# Substitutions in a nanobody against Spiroplasma YqeK

This site asks a binder to accommodate greasy and charged side chains close together. On the target, bis(5'-nucleosyl)-tetraphosphatase (symmetrical) YqeK from Spiroplasma, helices and neighboring loops mix leucine, methionine and tyrosine with glutamate, lysine and arginine. Covering the nonpolar groups can pay, but burying a charge without a partner is costly.

All structures here are models, and every effect on binding is predicted rather than measured.

Target sequence: MGTYHDITKQWAKEKQEVYLTKYLPSFLKEPIQTWHSYTGYCYLKYDLLFTDKEILSAIKWHTVGHRQMTPFEMIIFVADKISAERNYPGIESYRALAEQDLMKAFQALLTMQFERAVMQTGLALLGNKLKLTYKEWKRGK

Starting nanobody (VHH): EVQLVESGGGLVQAGGSLRLSCVASGISLSELRLAWYRQPPGNERDWVATIIDDVPAYADSVKGRFTVSRDNAKNTLYLQMNSLEPEDTATYYCWDQFRGIWGQGTLVTVSS

Modelled complex:
């Protein structure tokens, strides 16, 4: 499971574009760095013929989430961001939080992702899917 | 300009207590994601504690002995350190994850 969420991450932009054009054309407007979630979903569903809808949805939304996250999808989202190979300043806090409270870890990581994206690209260039997920799940709003 | 200033360090005997403060200036505490780190002599900085949306988290080595809290009115993050051990000897730093800003640190020495 954990290795499949990034199965198309090394694909060239052009290959990912072909898959999105064919299967998820409305997602072409999303930032390129998030495309691997969507092309990974397409590849598993249409080429490898996976049928488990929960697994497919968790792959599709593991990078930026969506409005109706299930606990399983939250686990995959969180695991992707705190896995043992990740090494960014502050990761220790999220690993500890995830052991205590999955929902709080999900919300904290989503907020960090949103704030970093705003600082790096500005709000106007931020992908619409991330904005919708953040608005739905941010704490105290 | 955003600044973080730690205070409250000092020399204390094993079993003792200290309370550290980190005062933020130039920004509201609500716009920061602060954590406590420490650097023992001759070693790398290690994570100690953080508070995220009023939920504290602790390194295993300090759990049950240290308490992180904040006072938004004073723009201050606190670290209450109880049952101190010689292994807690370090310079303690306040860190903001969003901007990557460190304080200057406050030295804590725990004698046996």
């Amino acid at each position: 499971m954990g290795t499949y969420h990034d199965i198309t991450k090394q694909w060239a932009k052009e290959k990912q574009e072909v898959y999105l054009t064919k299967y998820l054309p409305s997602f072409l407007k999303e930032p390129i760095q998030t495309w691997h979630s969507y092309t990974g979903y397409c590849y598993l569903k249409y080429d490898l013929l996976f049928t488990d809808k929960e697994i497919l949805s968790a792959i599709k939304w593991h990078t930026v989430g969506h409005r109706q996250m299930t606990p399983f999808e939250m686990i995959i989202f969180v695991a992707d961001k705190i896995s043992a190979e990740r090494n960014y300043p502050g990761i220790e806090s999220y690993r500890a939080l995830a052991e205590q409270d999955l929902m709080k870890a999900f919300q904290a990581l989503l907020t960090m992702q949103f704030e970093r994206a705003v600082m790096q690209t500005g709000l106007a260039l931020l992908g619409n899917k991330l904005k919708l997920t953040y608005k739905e799940w941010k704490r105290g709003k | 300009e955003v600044q973080l200033v730690e205070s409250g360090g000092g020399l204390v005997q094993a079993g003792g207590s200290l309370r550290l403060s980190c005062v933020a200036s130039g920004i509201s505490l609500s716009e920061l994601r602060l954590a406590w780190y420490r650097q023992p002599p001759g070693n790398e900085r290690d994570w100690v504690a953080t508070i995220i949306d009023d939920v504290p988290a602790y390194a295993d080595s300090v759990k049950g002995r240290f308490t992180v809290s904040r006072d938004n009115a004073k723009n201050t993050l606190y670290l209450q350190m109880n049952s101190l051990e010689p292994e807690d000897t370090a310079t303690y730093y306040c860190w903001d994850q969003f901007r990557g800003i460190w304080g200057q640190g406050t030295l804590v020495t725990v004698s046996s």

Numbering is sequential along each chain and follows no antibody scheme. Each trial alters the running best, initially the starting nanobody, and is compared with it.

## Trial 1: D53T

The binder's D53, in CDR2, packs against target R139 and forms a salt bridge with it. Threonine here gives a far poorer predicted binder. No reliable pose emerges, but a short, branched, neutral side chain probably cannot engage the arginine as aspartate does.

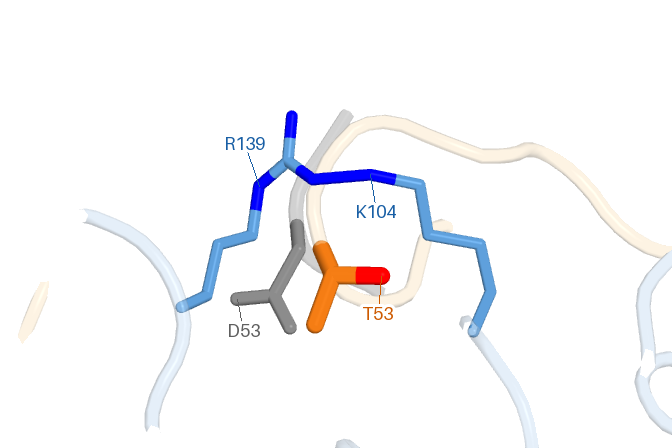
D53T near target K104 and R139, with the old side chain gray, the new one orange and target residues blue. The close-ups each come from a single predicted structure, whose polar contacts are dashed; some don't hold up in repeat predictions, and the text doesn't count them.

## Trial 2: F98D

In CDR3, the binder's F98 rests against target E115. With aspartate, the design is a far poorer predicted binder and has no dependable placement. Removing the ring while setting one carboxylate beside another is a plausible cause.

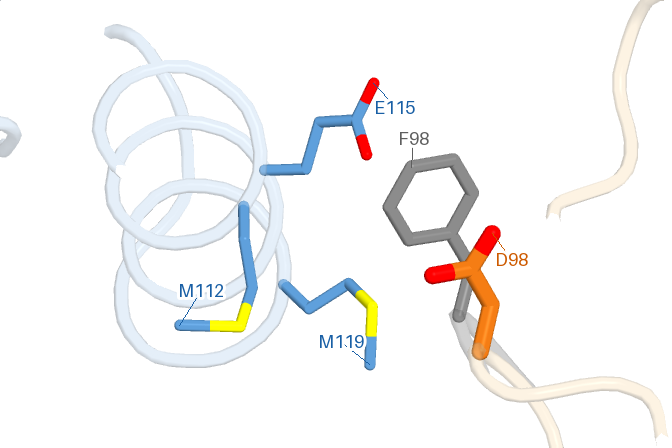
F98D with target M112, E115 and M119.

## Trial 3: R33Y

The binder's R33, in CDR1, hydrogen-bonds to target Y94 and the backbone of A108. The tyrosine variant is a poorer predicted binder. Its pose is uncertain, though a rigid ring may fit badly where a flexible chain lay.

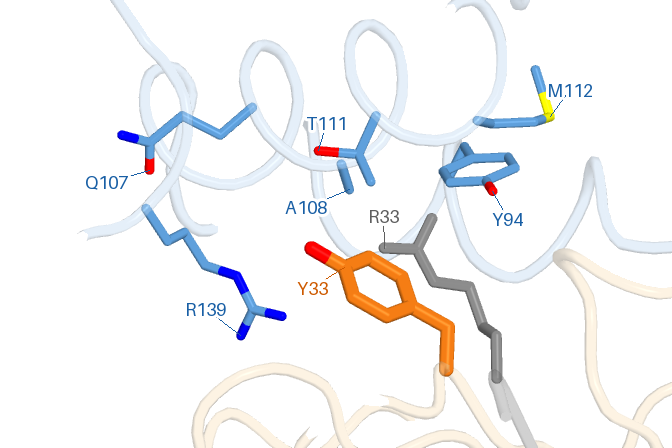
R33Y among target Y94, A108, T111 and R139.

## Trial 4: D53Y

Tyrosine replaces the binder's D53, the salt-bridge partner of target R139. The result is a poorer predicted binder, again without a trustworthy pose. Like threonine, tyrosine lacks a compact carbonyl-bearing tip, which may be what suits the arginine.

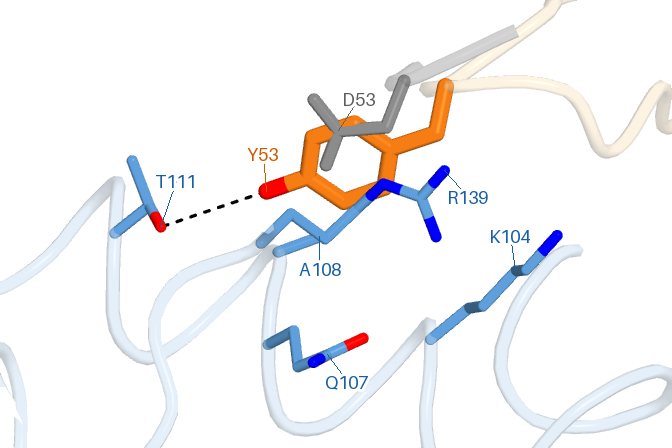
D53Y near target K104, Q107 and R139.

## Trial 5: T50S

The binder's T50, in CDR2, packs against target S93. Serine makes a comparable predicted binder, and threonine stays. The new hydroxyl hydrogen-bonds to S93, perhaps just offsetting the packing given up with the methyl group.

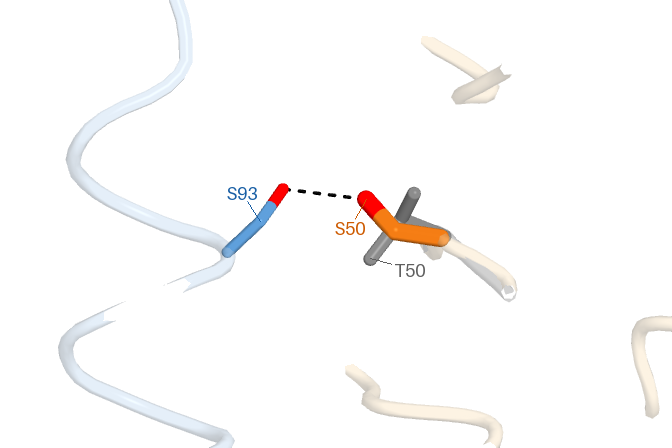
T50S beside target S93.

## Trial 6: T50V

Valine keeps the branched shape of the binder's T50, against target S93, but swaps its hydroxyl for a methyl. This is a better predicted binder and becomes the running best. V50 still packs on S93, while binder I52 loses contact with target Y94. The contacts do not explain the gain, although valine should cost less to strip of water.

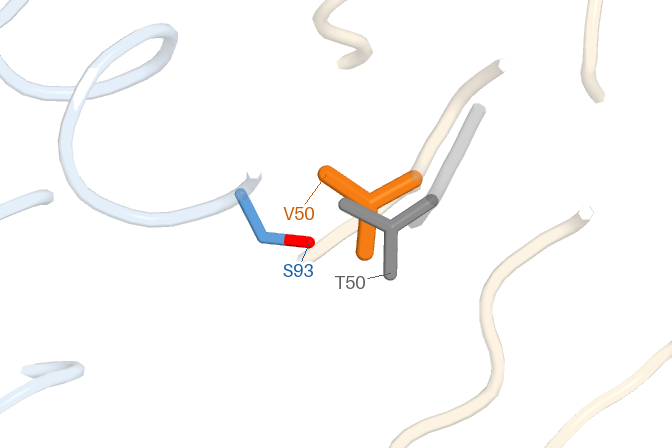
T50V beside target S93.

## Trial 7: G100Q

The binder's G100, in CDR3, has no consistent contact with the target. Glutamine yields a better predicted binder and is carried forward with V50. It only grazes target R116, while binder F98 picks up packing on target K141. So light a touch suggests that the benefit may come partly from how the loop sits.

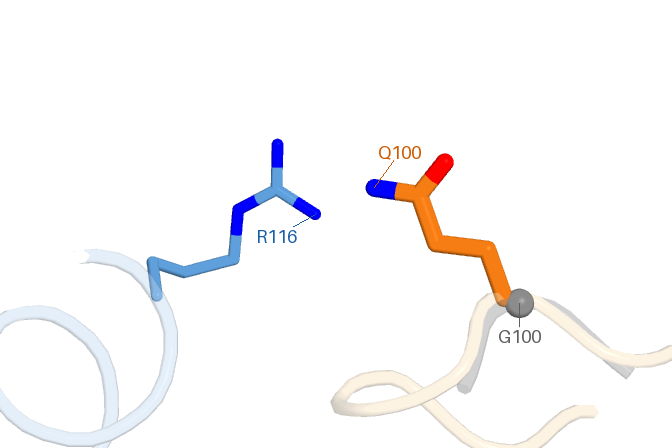
Binder substitution G100Q near target R116.

## Trial 8: A57L

The binder's A57, in CDR2, lies against target A96. Leucine gives an equivalent predicted binder, so alanine remains.

L57 reaches target L97 as well as A96. Binder I52 regains target Y94, and binder Q100 packs on target R116. However, binder W47 loses its hydrogen bond to target S93, V50 its packing on S93, and I52 its packing on A108. The added bulk seems merely to redistribute contact.

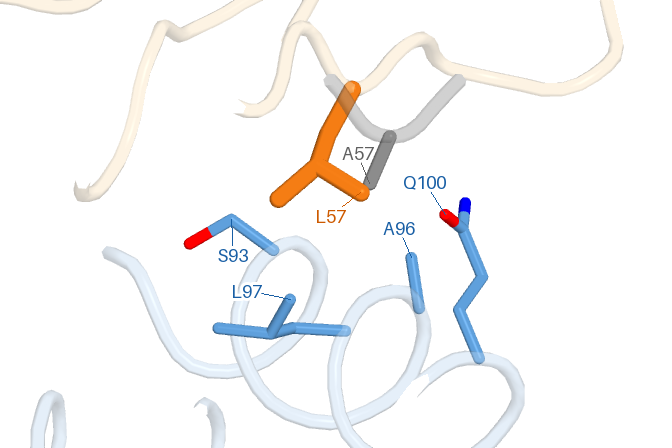
A57L with target S93, A96 and L97.

## Trial 9: R99D

The binder's R99, in CDR3, only brushes target M119. Reversing its charge produces a far poorer predicted binder with no settled pose. That faint contact cannot account for the drop; altered loop shape or longer-range electrostatics might.

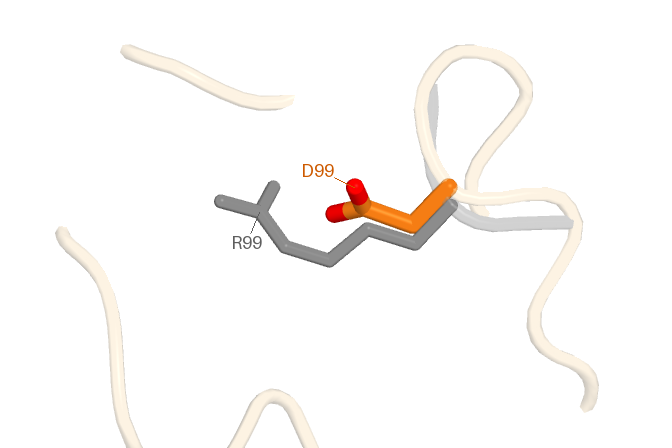
R99D, with no target residue close enough to be drawn.

## Trial 10: F98L

Leucine replaces the binder's F98, which now packs on target E115 and K141. The variant is a poorer predicted binder.

L98 touches target M112, E115, R116 and M119, and binder Q97 gains packing on target G90. Binder R33 forms a salt bridge with target E115 but loses its hold on Y94 and A108. Together with F98D, this suggests that position 98 needs nonpolar bulk, with the flat ring supporting its neighbors best.

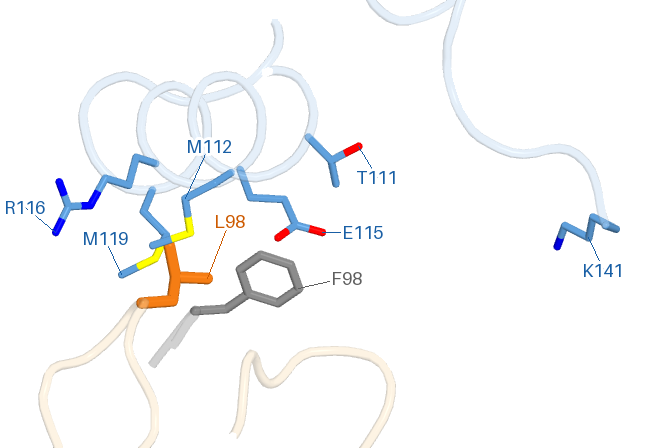
F98L among target M112, E115, R116 and M119.

## Trial 11: R33V

The binder's R33 packs on target Y94 and A108 and hydrogen-bonds to both. Shortening it to valine makes a poorer predicted binder. V33 scarcely reaches target R139. Binder D53 regains its salt bridge to R139 and packs on target K104, binder Q97 gains a backbone hydrogen bond to target R116, and binder F98 leaves target K141. Valine probably offers too little polar contact to replace what arginine supplied.

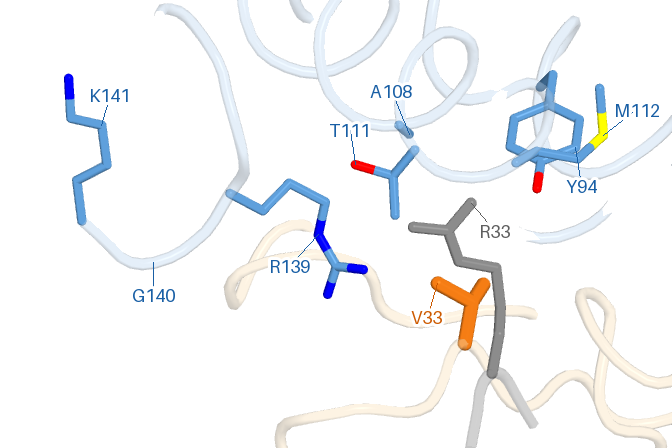
R33V with target Y94, A108 and R139.

## Trial 12: R33K

Lysine retains the charge of the binder's R33, the hydrogen-bond partner of target Y94 and A108. It is a far poorer predicted binder, and its placement is unresolved. Positive charge alone seems unhelpful: lysine may face repulsion from target R139 and K141 without reproducing arginine's bonds.

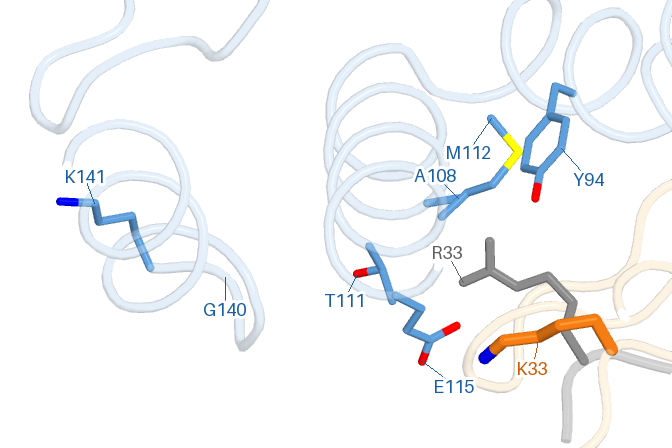
R33K near target Y94, A108, E115 and K141.

## Trial 13: R33D

Aspartate puts a short, acidic side chain in place of the binder's R33, which lies against target Y94 and A108. The design is a better predicted binder, and D33 joins V50 and Q100 in the running best.

D33 forms a salt bridge with target R139. Binder Y37 gains packing on target E92, I52 on Y94, and D53 gains a backbone hydrogen bond to K104. Binder Q97 loses its contacts with target P89 and M112, and F98 loses K141. Pairing with R139 is the likely advantage, since none of the other side chains tried here can complement its charge.

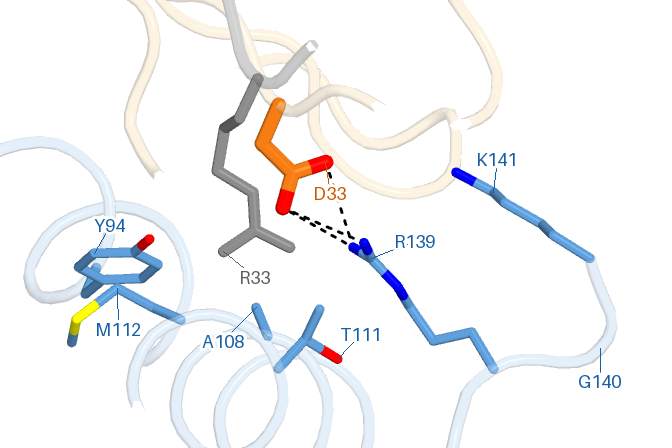
R33D with target Y94, A108, R139 and K141.

## Trial 14: D33Y

Tyrosine replaces the binder's D33, now paired with target R139. A poorer predicted binder results. The ring packs on target A108 and T111, but the salt bridge disappears, along with the contacts that binder Y37, I52 and D53 had just gained. Ring packing appears to be an inadequate substitute for the charge pair.

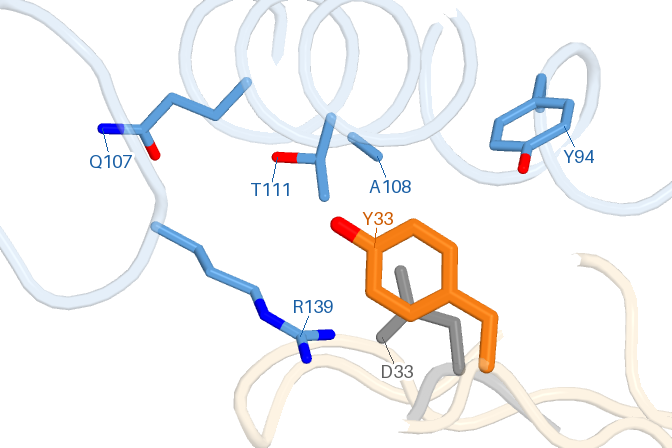
D33Y among target A108, T111 and R139.

## Trial 15: D53N

The binder's D53 now packs on target K104 and R139, and its backbone hydrogen-bonds to K104. Asparagine gives a similar predicted binder, and aspartate stays. N53 preserves those contacts and adds hydrogen bonds to R139 and the K104 backbone. With D33 pairing with R139, shape and hydrogen bonding may matter more here than charge. Threonine and tyrosine were tried before D33 was present, so they are not directly comparable.

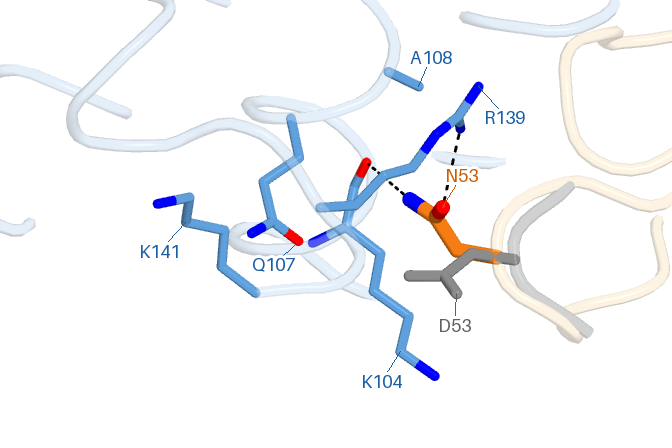
D53N near target K104 and R139.

## Trial 16: Q97W

The binder's Q97, in CDR3, packs on target G90 and Y94. It hydrogen-bonds to Y94 and the G90 backbone and, through its own backbone, to R116. Tryptophan makes a far poorer predicted binder, with no credible pose. The indole is probably too large and cannot reproduce the amide's bonds.

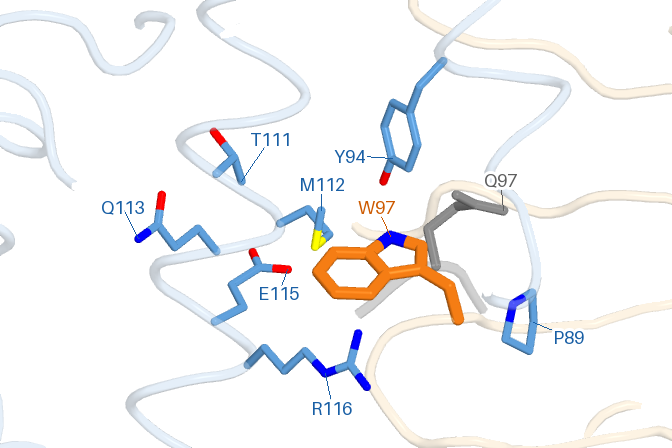
Q97W among target P89, Y94, M112 and R116.

## Trial 17: V50Y

Tyrosine replaces the binder's V50, which sits against target S93. This is a far poorer predicted binder, and the models offer no firm placement. Since serine, threonine and valine all fit, crowding is the likely cause.

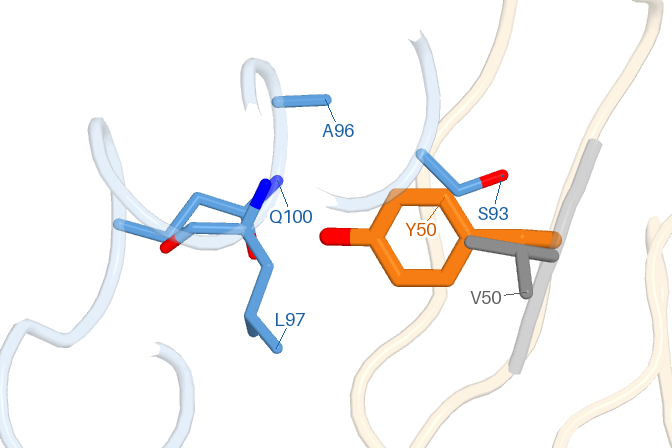
V50Y with target S93, A96 and L97.

## The final design

The best design overall comes from trial 13 and carries R33D, T50V and G100Q. It is a far better predicted binder than the starting nanobody, and its interface is modeled with confidence.

Final sequence: EVQLVESGGGLVQAGGSLRLSCVASGISLSELDLAWYRQPPGNERDWVAVIIDDVPAYADSVKGRFTVSRDNAKNTLYLQMNSLEPEDTATYYCWDQFRQIWGQGTLVTVSS

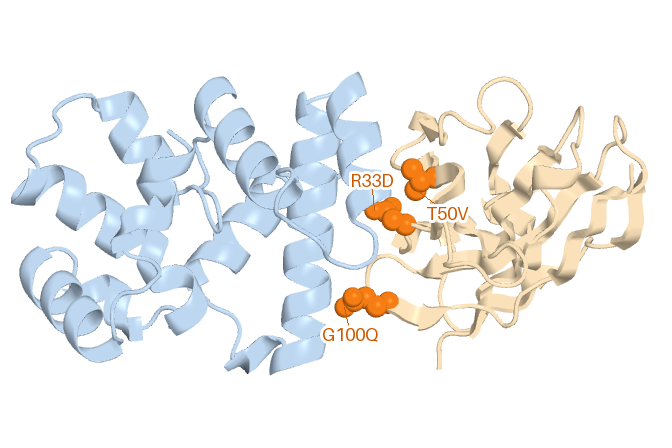
The final complex, with the target pale blue, the binder pale orange and the side chains that differ from the start as orange spheres.

## What this target wants

The predictions favor an acidic side chain at binder position 33 to pair with target R139, supported by aspartate or asparagine at 53 beside R139 and K104. Position 50, against target S93, does best small and nonpolar. Leucine at 57 adds no benefit over alanine.

In CDR3, they favor glutamine at 97 for bonds to target G90 and Y94, and phenylalanine at 98 against T111, M112 and E115. Arginine at 99 lies against target M119, and glutamine at 100 hydrogen-bonds to target R116 in the final model.

Binder Y37 and W47 cover target E92, S93 and A96, while binder I52, V55, P56 and W95 contact the target around Y94, L97, Q100 and P89. These binder positions are never varied, so their preferences remain unknown.

The predictions argue against large aromatics at binder positions 33, 50, 53 and 97, lysine or valine at 33, threonine at 53, leucine at 98, and aspartate at 98 or 99.